# Reading the interface between a minibinder and a methyltransferase

The target is a SAM-dependent methyltransferase from Actinomycetes: MTADGTPSGLDDVIRGDVPHSARIYNYWLGGKDNFEIDRAIGESVVQAEPEMLTMTRHNRAFLGRAVEYLVTECGIRQFLDVGTGLPTADNTHEVAQRAAPESRIVYVDNDPIVLAHARALLTSTPEGATDYLDADLREPRKVLAAAAATLDFSKPVGVILLGVLGHIAEDGDARAVIDALMDGTCAGSHLTISVNTNVVNKENMDRAAASYNEAFGRPPIYMYTPERLAAHFAGMELVDPGVVSVARWRPAGSPSGGEPPEMDAFAGVARKP

The starting binder is a helical protein of 77 residues: MSEEKKEVAKELKKLVREELKKKGVSDYEIEAALEFVGHFVKHMPYELTKRVLEKAKKDPGMIGILLFQMLMESLEM

Structure prediction before any mutation:
């Protein structure tokens, strides 16, 4: 990074001998846009903490199933996707546009490096649209105003909050953000939320949160309970099966053929009446 | 990289190597993780790298999770 703020990350995107977190994340999620150094680093974490990788993979797979459901079963053609992170295989717009090429997706992130990579790498169908907004979830009215350049809020919108509410300490503040976003949408719009919980392996999840908060914690993360998550859907119609662990939300099938595992990532999808 | 950052990297690499060996991570992947640690320390704010080092010292068993968190924070910075 230079004094002028020119991101060294962009200069490093094409350099296969320098590691990049985006390519390491891509490796974890089964993508092919990574080099040997990225795979080796990613694998060190997989060997050390295989359960964390499993949870990450299932949370992302949930997003794919939820988006597909919203497009094919609910007729949703527009998405506001907050806190997406870096591009992987099967991003929201790719899932949506595969089923309905006219779908329009706005991604919201406040990290300019994430946005620069996403704009460089992600493309829409000619029938649809994608856009990336540099915006803060805590200013939801500004998010909606900016997204209106691409989305038509008089038609149903799928709002996605994947792994972002954990940075909001107070339920009242989280609820205010959700209310402001959903009040800006019409009836038939949907809300999708996933969060990390501490109810399946409490000791490990509490230690992980403490680790993050002590080293990084600006802002801190807070673990949810499934009941706390369910309360954020109050006034809306939860899609069956309601709030469940991510792998158990309308699964397509388990690779092992058994019941999907329960893990400390919980999610729900709800319709605005 | 500053002399203070070089010392943080040296200490953090030592702790990461020890813990990853203990968890059975292969030598090849350990060396790759150490390259990432060096890269992280070089590019992140010094105070952050010190907090990471202090956490690794206090709870070495969490170093695998800490590496994951370092990676995710690198995406945000």
């Amino acid at each position: 990074m230079t004094a002028d703020g020119t991101p060294s990350g962009l200069d490093d995107v094409i350099r296969g001998d320098v590691p990049h977190s985006a390519r390491i994340y891509n490796y974890w999620l089964g993508g092919k846009d990574n080099f040997e150094i990225d795979r080796a680093i990613g694998e060190s974490v997989v060997q050390a903490e295989p359960e964390m990788l499993t949870m990450t993979r299932h949370n992302r797979a949930f997003l794919g199933r939820a988006v597909e459901y919203l497009v094919t079963e609910c007729g949703i053609r527009q998405f506001l996707d907050v806190g997406t992170g870096l591009p992987t295989a099967d991003n929201t717009h790719e899932v949506a546009q595969r089923a309905a090429p006219e779908s329009r997706i706005v991604y919201v992130d406040n990290d300019p490096i994430v946005l620069a990579h996403a704009r460089a790498l992600l493309t829409s169908t000619p029938e649809g649209a994608t856009d990336y907004l540099d915006a803060d979830l805590r200013e939801p009215r500004k998010v909606l105003a900016a997204a209106a350049a691409t989305l038509d809020f008089s038609k149903p919108v799928g709002v996605i909050l994947l792994g972002v509410l954990g940075h909001i300490a107070e339920d009242g503040d989280a609820r205010a953000v959700i209310d402001a976003l959903m009040d800006g949408t019409c009836a038939g719009s949907h809300l999708t939320i996933s969060v990390n919980t501490n109810v399946v392996n409490k000791e490990n999840m509490d230690r992980a949160a403490a680790s993050y908060n002590e080293a990084f914690g600006r802002p801190p993360i807070y673990m949810y309970t499934p009941e706390r998550l369910a309360a954020h859907f109050a006034g809306m119609e939860l899609v069956d099966p309601g709030v469940v662990s991510v792998a158990r939300w309308r699964p397509a099938g388990s690779p092992s053929g058994g019941e999907p595992p329960e893990m400390d990532a919980f999610a729900g999808v709800a319709r605005k009446p | 990289m500053s002399e203070e950052k070089k010392e943080v990297a040296k200490e953090l690499k030592k702790l990461v190597r020890e813990e990853l060996k203990k968890k059975g991570v292969s030598d090849y992947e350990i060396e790759a993780a150490l390259e990432f640690v060096g890269h992280f320390v070089k590019h992140m704010p010094y105070e952050l790298t010190k907090r990471v080092l202090e956490k690794a010292k206090k709870d070495p068993g969490m170093i695998g999770i800490l590496l994951f968190q370092m990676l995710m924070e690198s995406l945000e910075m």

The site is mostly helical. It combines nonpolar target side chains, including Ile24, Trp28, Met52 and Phe216, with charged ones such as Glu49, Arg207 and Glu214. Every structure and effect here is computed by a model, and none is measured.

Each step modifies the baseline, the best design so far. Residues belong to the binder unless marked as the target's.

## Leu71 to Lys and Glu76 to Met

In helix 4, Leu71 rests against target Ile24, Trp28 and Ile41, while Glu76 grazes target Asp111. What happens with lysine and methionine in their places?

The pair is predicted to destabilize the complex strongly, and no reliable pose emerges. Burying a charge in a nonpolar patch is the likely cost, though neither replacement is tested alone.

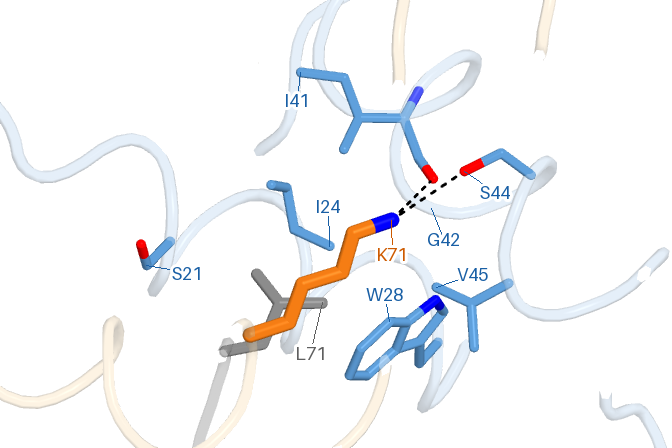
Leu71 to Lys near target Ile24, Trp28 and Ile41, with the old side chain gray, the new one orange and target residues blue. Only one of the repeated predictions is pictured each time, with dashes for its possible hydrogen bonds; the description keeps to bonds found in a majority of the models.

## Phe40 to Leu and Glu73 to Phe

Phe40 in helix 2 and Glu73 in helix 4 both touch target Phe216, and Glu73 hydrogen-bonds to target Tyr212. Does it matter which position holds the ring?

The change is predicted to destabilize the complex. Phe73 meets both target rings but cannot form that hydrogen bond, and Leu40 only brushes target Ser21. Either loss could be responsible.

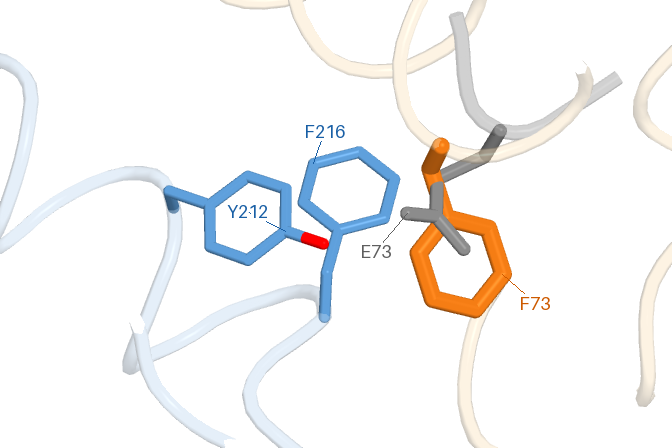
Glu73 to Phe beside target Tyr212 and Phe216.

## Leu66 to Phe and Leu71 to Gly

Leu66 in helix 4 skims target Ser211, Ala215 and Phe216, while Leu71 fills the patch around target Trp28. What if one grows and the other loses its side chain?

Severe destabilization is predicted, with no dependable pose. Glycine probably leaves the patch uncovered and loosens the helix, although Phe66 may contribute.

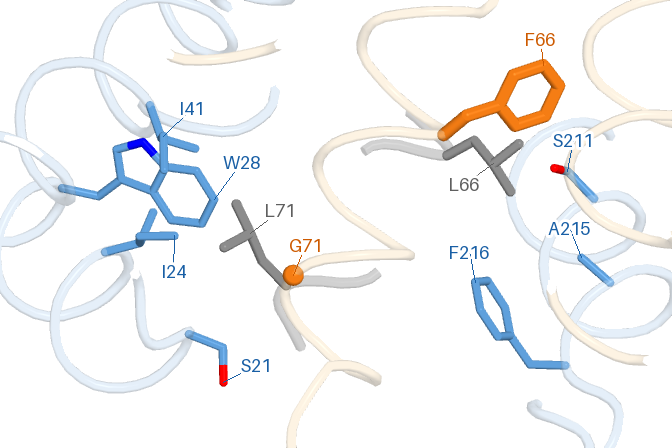
Leu71 to Gly and Leu66 to Phe, with target Ile24, Trp28 and Phe216.

## Ile65 to Tyr and Leu67 to Tyr

Also in helix 4, Ile65 contacts target Glu49, Met52 and Ala208, and Leu67 just reaches target Val45. How do two tyrosines fare?

They are predicted to destabilize the complex greatly, leaving the binder's placement uncertain. Crowding or a buried hydroxyl at either position might explain it.

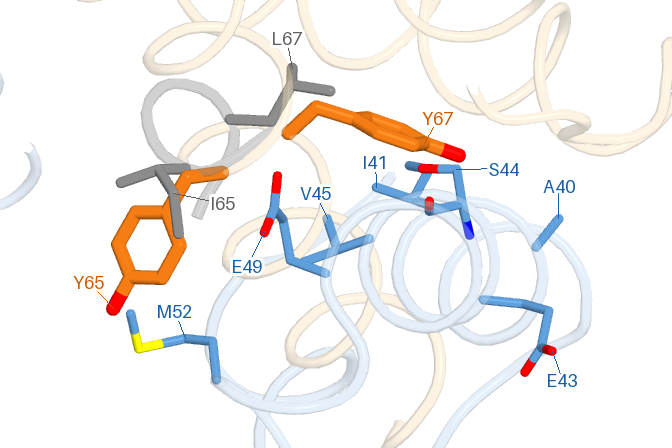
Ile65 to Tyr and Leu67 to Tyr, overlaid on the baseline pose near target Val45, Glu49 and Met52.

## Leu66 to Ile and Leu67 to Asp

Both leucines touch the target only lightly, Leu66 around target Phe216 and Leu67 at target Val45. How much do they matter?

Replacing them this way is predicted to destabilize the complex sharply, with no trustworthy pose to inspect. Aspartate may bring charge into nonpolar surroundings, and both new residues suit a helix less well than leucine.

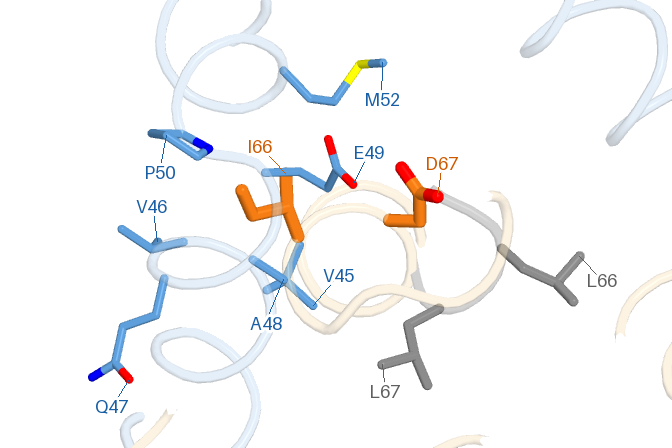
Leu66 to Ile and Leu67 to Asp, overlaid on the baseline pose near target Val45 and Glu49.

## Glu29 to Arg and Met70 to Leu

Glu29 in helix 2 lies against target Ala40, Glu43 and Ser44, and Met70 in helix 4 against target Phe216. What does a charge reversal do alongside a nonpolar swap?

The prediction is a much less stable complex without a clear pose. Arginine should complement target Glu43, so simple charge pairing offers no explanation. The starting design remains the baseline.

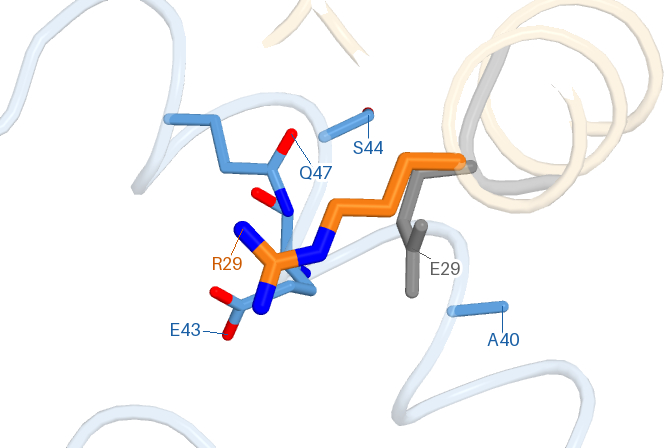
Glu29 to Arg, overlaid on the baseline pose by target Ala40, Glu43 and Ser44.

## Ile65 to Phe

Ile65 sits among target Glu49, Met52 and Ala208. What does a plain aromatic ring do here?

This single replacement is predicted to stabilize the complex and enters the baseline. Phe65 keeps those neighbors and adds target Ser211 and Tyr212. The broader packing apparently outweighs losses elsewhere, including the salt bridge from Lys23 to target Glu49. Since a ring fits, the earlier tyrosine result more likely reflects the hydroxyl or Tyr67.

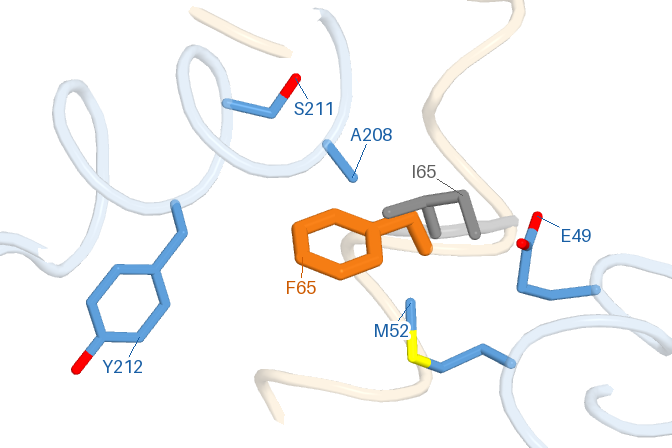
Ile65 to Phe among target Glu49, Met52, Ala208, Ser211 and Tyr212.

## His39 to Val and Leu71 to Val

His39 in helix 2 now has no consistent partner, and Leu71 touches target Ser21, Ile24 and Trp28. What follows when both become valine?

Together they are predicted to stabilize the complex, and both carry forward. Val39 settles against target Pro19, while Val71 retains leucine's neighbors. The added nonpolar contact may supply the gain, but the two effects cannot be separated.

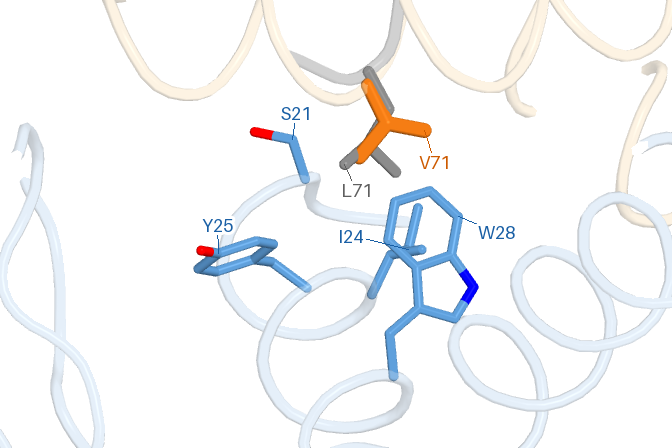
Leu71 to Val beside target Ser21, Ile24 and Trp28.

## Phe40 to Val and Gly64 to Ser

Phe40 now only grazes target Phe216, and Gly64 in helix 4 skims target Val45, Ala48 and Glu49. What comes of trimming one and extending the other?

The pair is predicted to destabilize the complex and is dropped. Ser64 hydrogen-bonds to target Glu49 and the backbone of target Ala48, but Val40 makes no lasting contact and Phe65 loses target Glu49. The new bonds may not repay the lost packing.

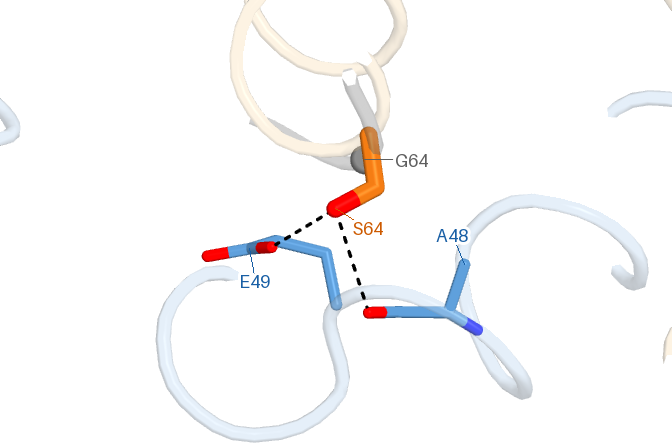
Gly64 to Ser beside target Ala48 and Glu49.

## Glu29 to Lys and Leu67 to Tyr

Glu29 touches target Ala40 and Glu43 and hydrogen-bonds to target Gln47, while Leu67 still brushes target Val45. How are lysine and tyrosine received?

They are predicted to destabilize the complex heavily, yielding no reliable pose. This echoes earlier steps with a positive residue 29 or a replaced Leu67, so either could be at fault.

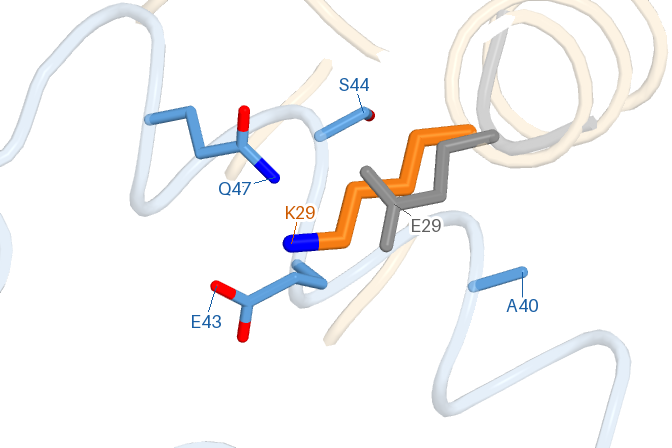
Glu29 to Lys, overlaid on the baseline pose near target Glu43 and Gln47.

## Ala32 to Leu and Arg51 to Met

Ala32 in helix 2 nestles against target Ala40 and Ile41. Arg51 in helix 3 hydrogen-bonds to the backbone of target Ala215, close to the like charge of target Arg218. What does more hydrophobic character bring?

A large destabilization is predicted, so the baseline holds. Leu32 trades target Ile41 for target Ile37, and Met51 touches target Ala215 without the hydrogen bond. That loss, or leucine wedging into a tight space, could be the cause.

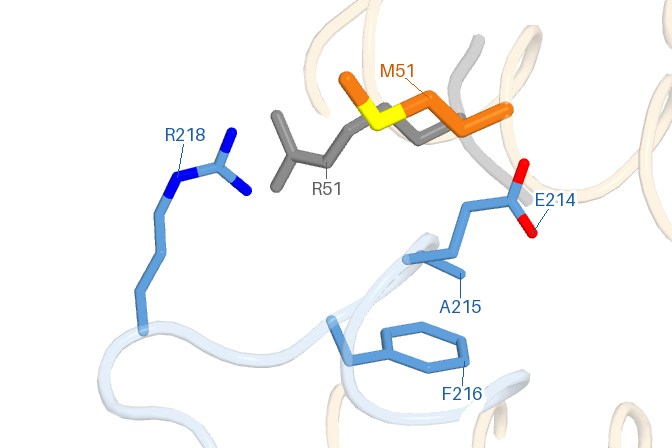
Arg51 to Met near target Ala215 and Arg218.

## Tyr28 to Met and Glu76 to Asp

Tyr28 in helix 2 hydrogen-bonds to target Glu36 and touches target Ala40, while Glu76 grazes target Asp111 and Val114. What changes with methionine and a shorter acid?

Predicted stability is about the same, and neither is kept. Met28 has no steady partner, and Asp76 sits near the like charge of target Asp111. Both positions seem peripheral.

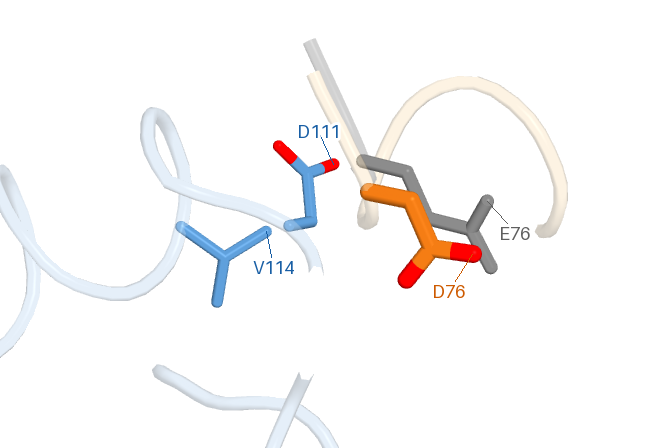
Glu76 to Asp near target Asp111 and Val114.

## Glu35 to Met and Lys55 to Ala

Glu35 in helix 2 just reaches target Pro19. Lys55 in helix 3 touches target Ser211 and forms a salt bridge with target Glu214. What happens when both charges go?

The step is predicted to stabilize the complex and becomes the baseline. Met35 lies across target Pro19 and Ile37, while Ala55 still touches target Glu214. Covering nonpolar surface plausibly outweighs the lost salt bridge, though neither replacement is isolated.

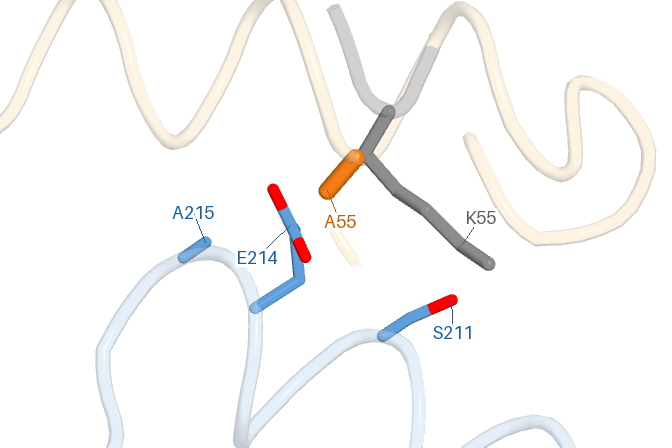
Lys55 to Ala near target Ser211, Glu214 and Ala215.

## Ala33 to Gln and Lys42 to Glu

In helix 2, Ala33 skims target Ile41 and Ser44, and Lys42 has no regular partner. Do added length and a reversed charge register?

The complex is predicted to be about as stable as before, and the baseline stays. Gln33 makes only glancing contacts, now including target Val45, and Glu42 makes no steady ones. Ala32 loses its packing without apparent net cost.

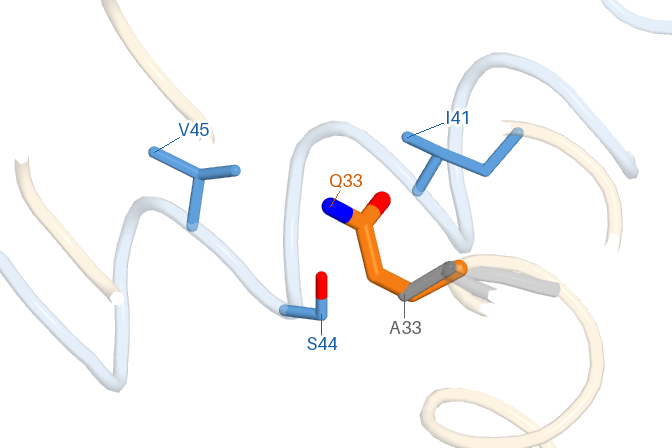
Ala33 to Gln near target Ile41, Ser44 and Val45.

## Tyr28 to Arg and Glu29 to Leu

Tyr28 and Glu29 hydrogen-bond to target Glu36 and Gln47, respectively, and both touch target Ala40. What do arginine and leucine do here?

They leave predicted stability essentially unchanged and are not retained. Arg28 brushes target Glu36 and Ala40, while Leu29 preserves packing against target Ala40, Glu43 and Ser44. Both hydrogen bonds appear dispensable.

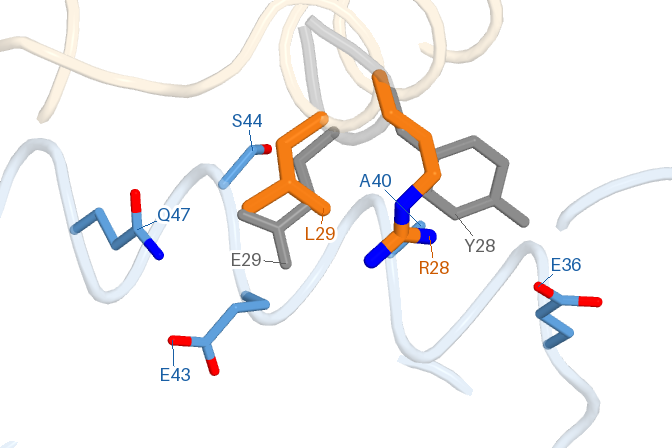
Tyr28 to Arg and Glu29 to Leu, with target Glu36, Ala40, Glu43 and Gln47.

## What this target wants from a binder

The best design combines Glu35 to Met, His39 to Val, Lys55 to Ala, Ile65 to Phe and Leu71 to Val. It is predicted to form a far more stable complex than the start, in a confidently modelled pose.

Its sequence is: MSEEKKEVAKELKKLVREELKKKGVSDYEIEAALMFVGVFVKHMPYELTKRVLEAAKKDPGMIGFLLFQMVMESLEM

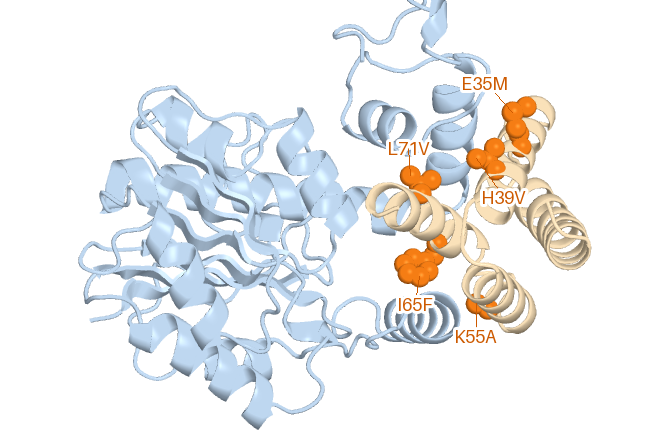
The final complex, with the target pale blue, the binder pale orange and side chains that differ from the start as orange spheres.

The predictions favor a largely nonpolar face on helix 4. Phenylalanine at 65 spans target Met52 and Tyr212, Phe68 covers target Trp28 and Met52, and an aliphatic residue at 71 meets target Ile24. On helix 2, they favor methionine at 35 and valine at 39 around target Pro19, with a small residue at 32 and phenylalanine retained at 40. Helix 3 covers target Phe216 with Leu48 and Val52 and keeps the hydrogen bond from Arg51 to the target backbone.

The cautions all come from paired replacements and are therefore tentative. The predictions disfavor lysine or glycine at 71, aspartate or tyrosine at 67, and positive charge at 29. Overall, they reward well-fitted nonpolar packing more consistently than additional polar bonds.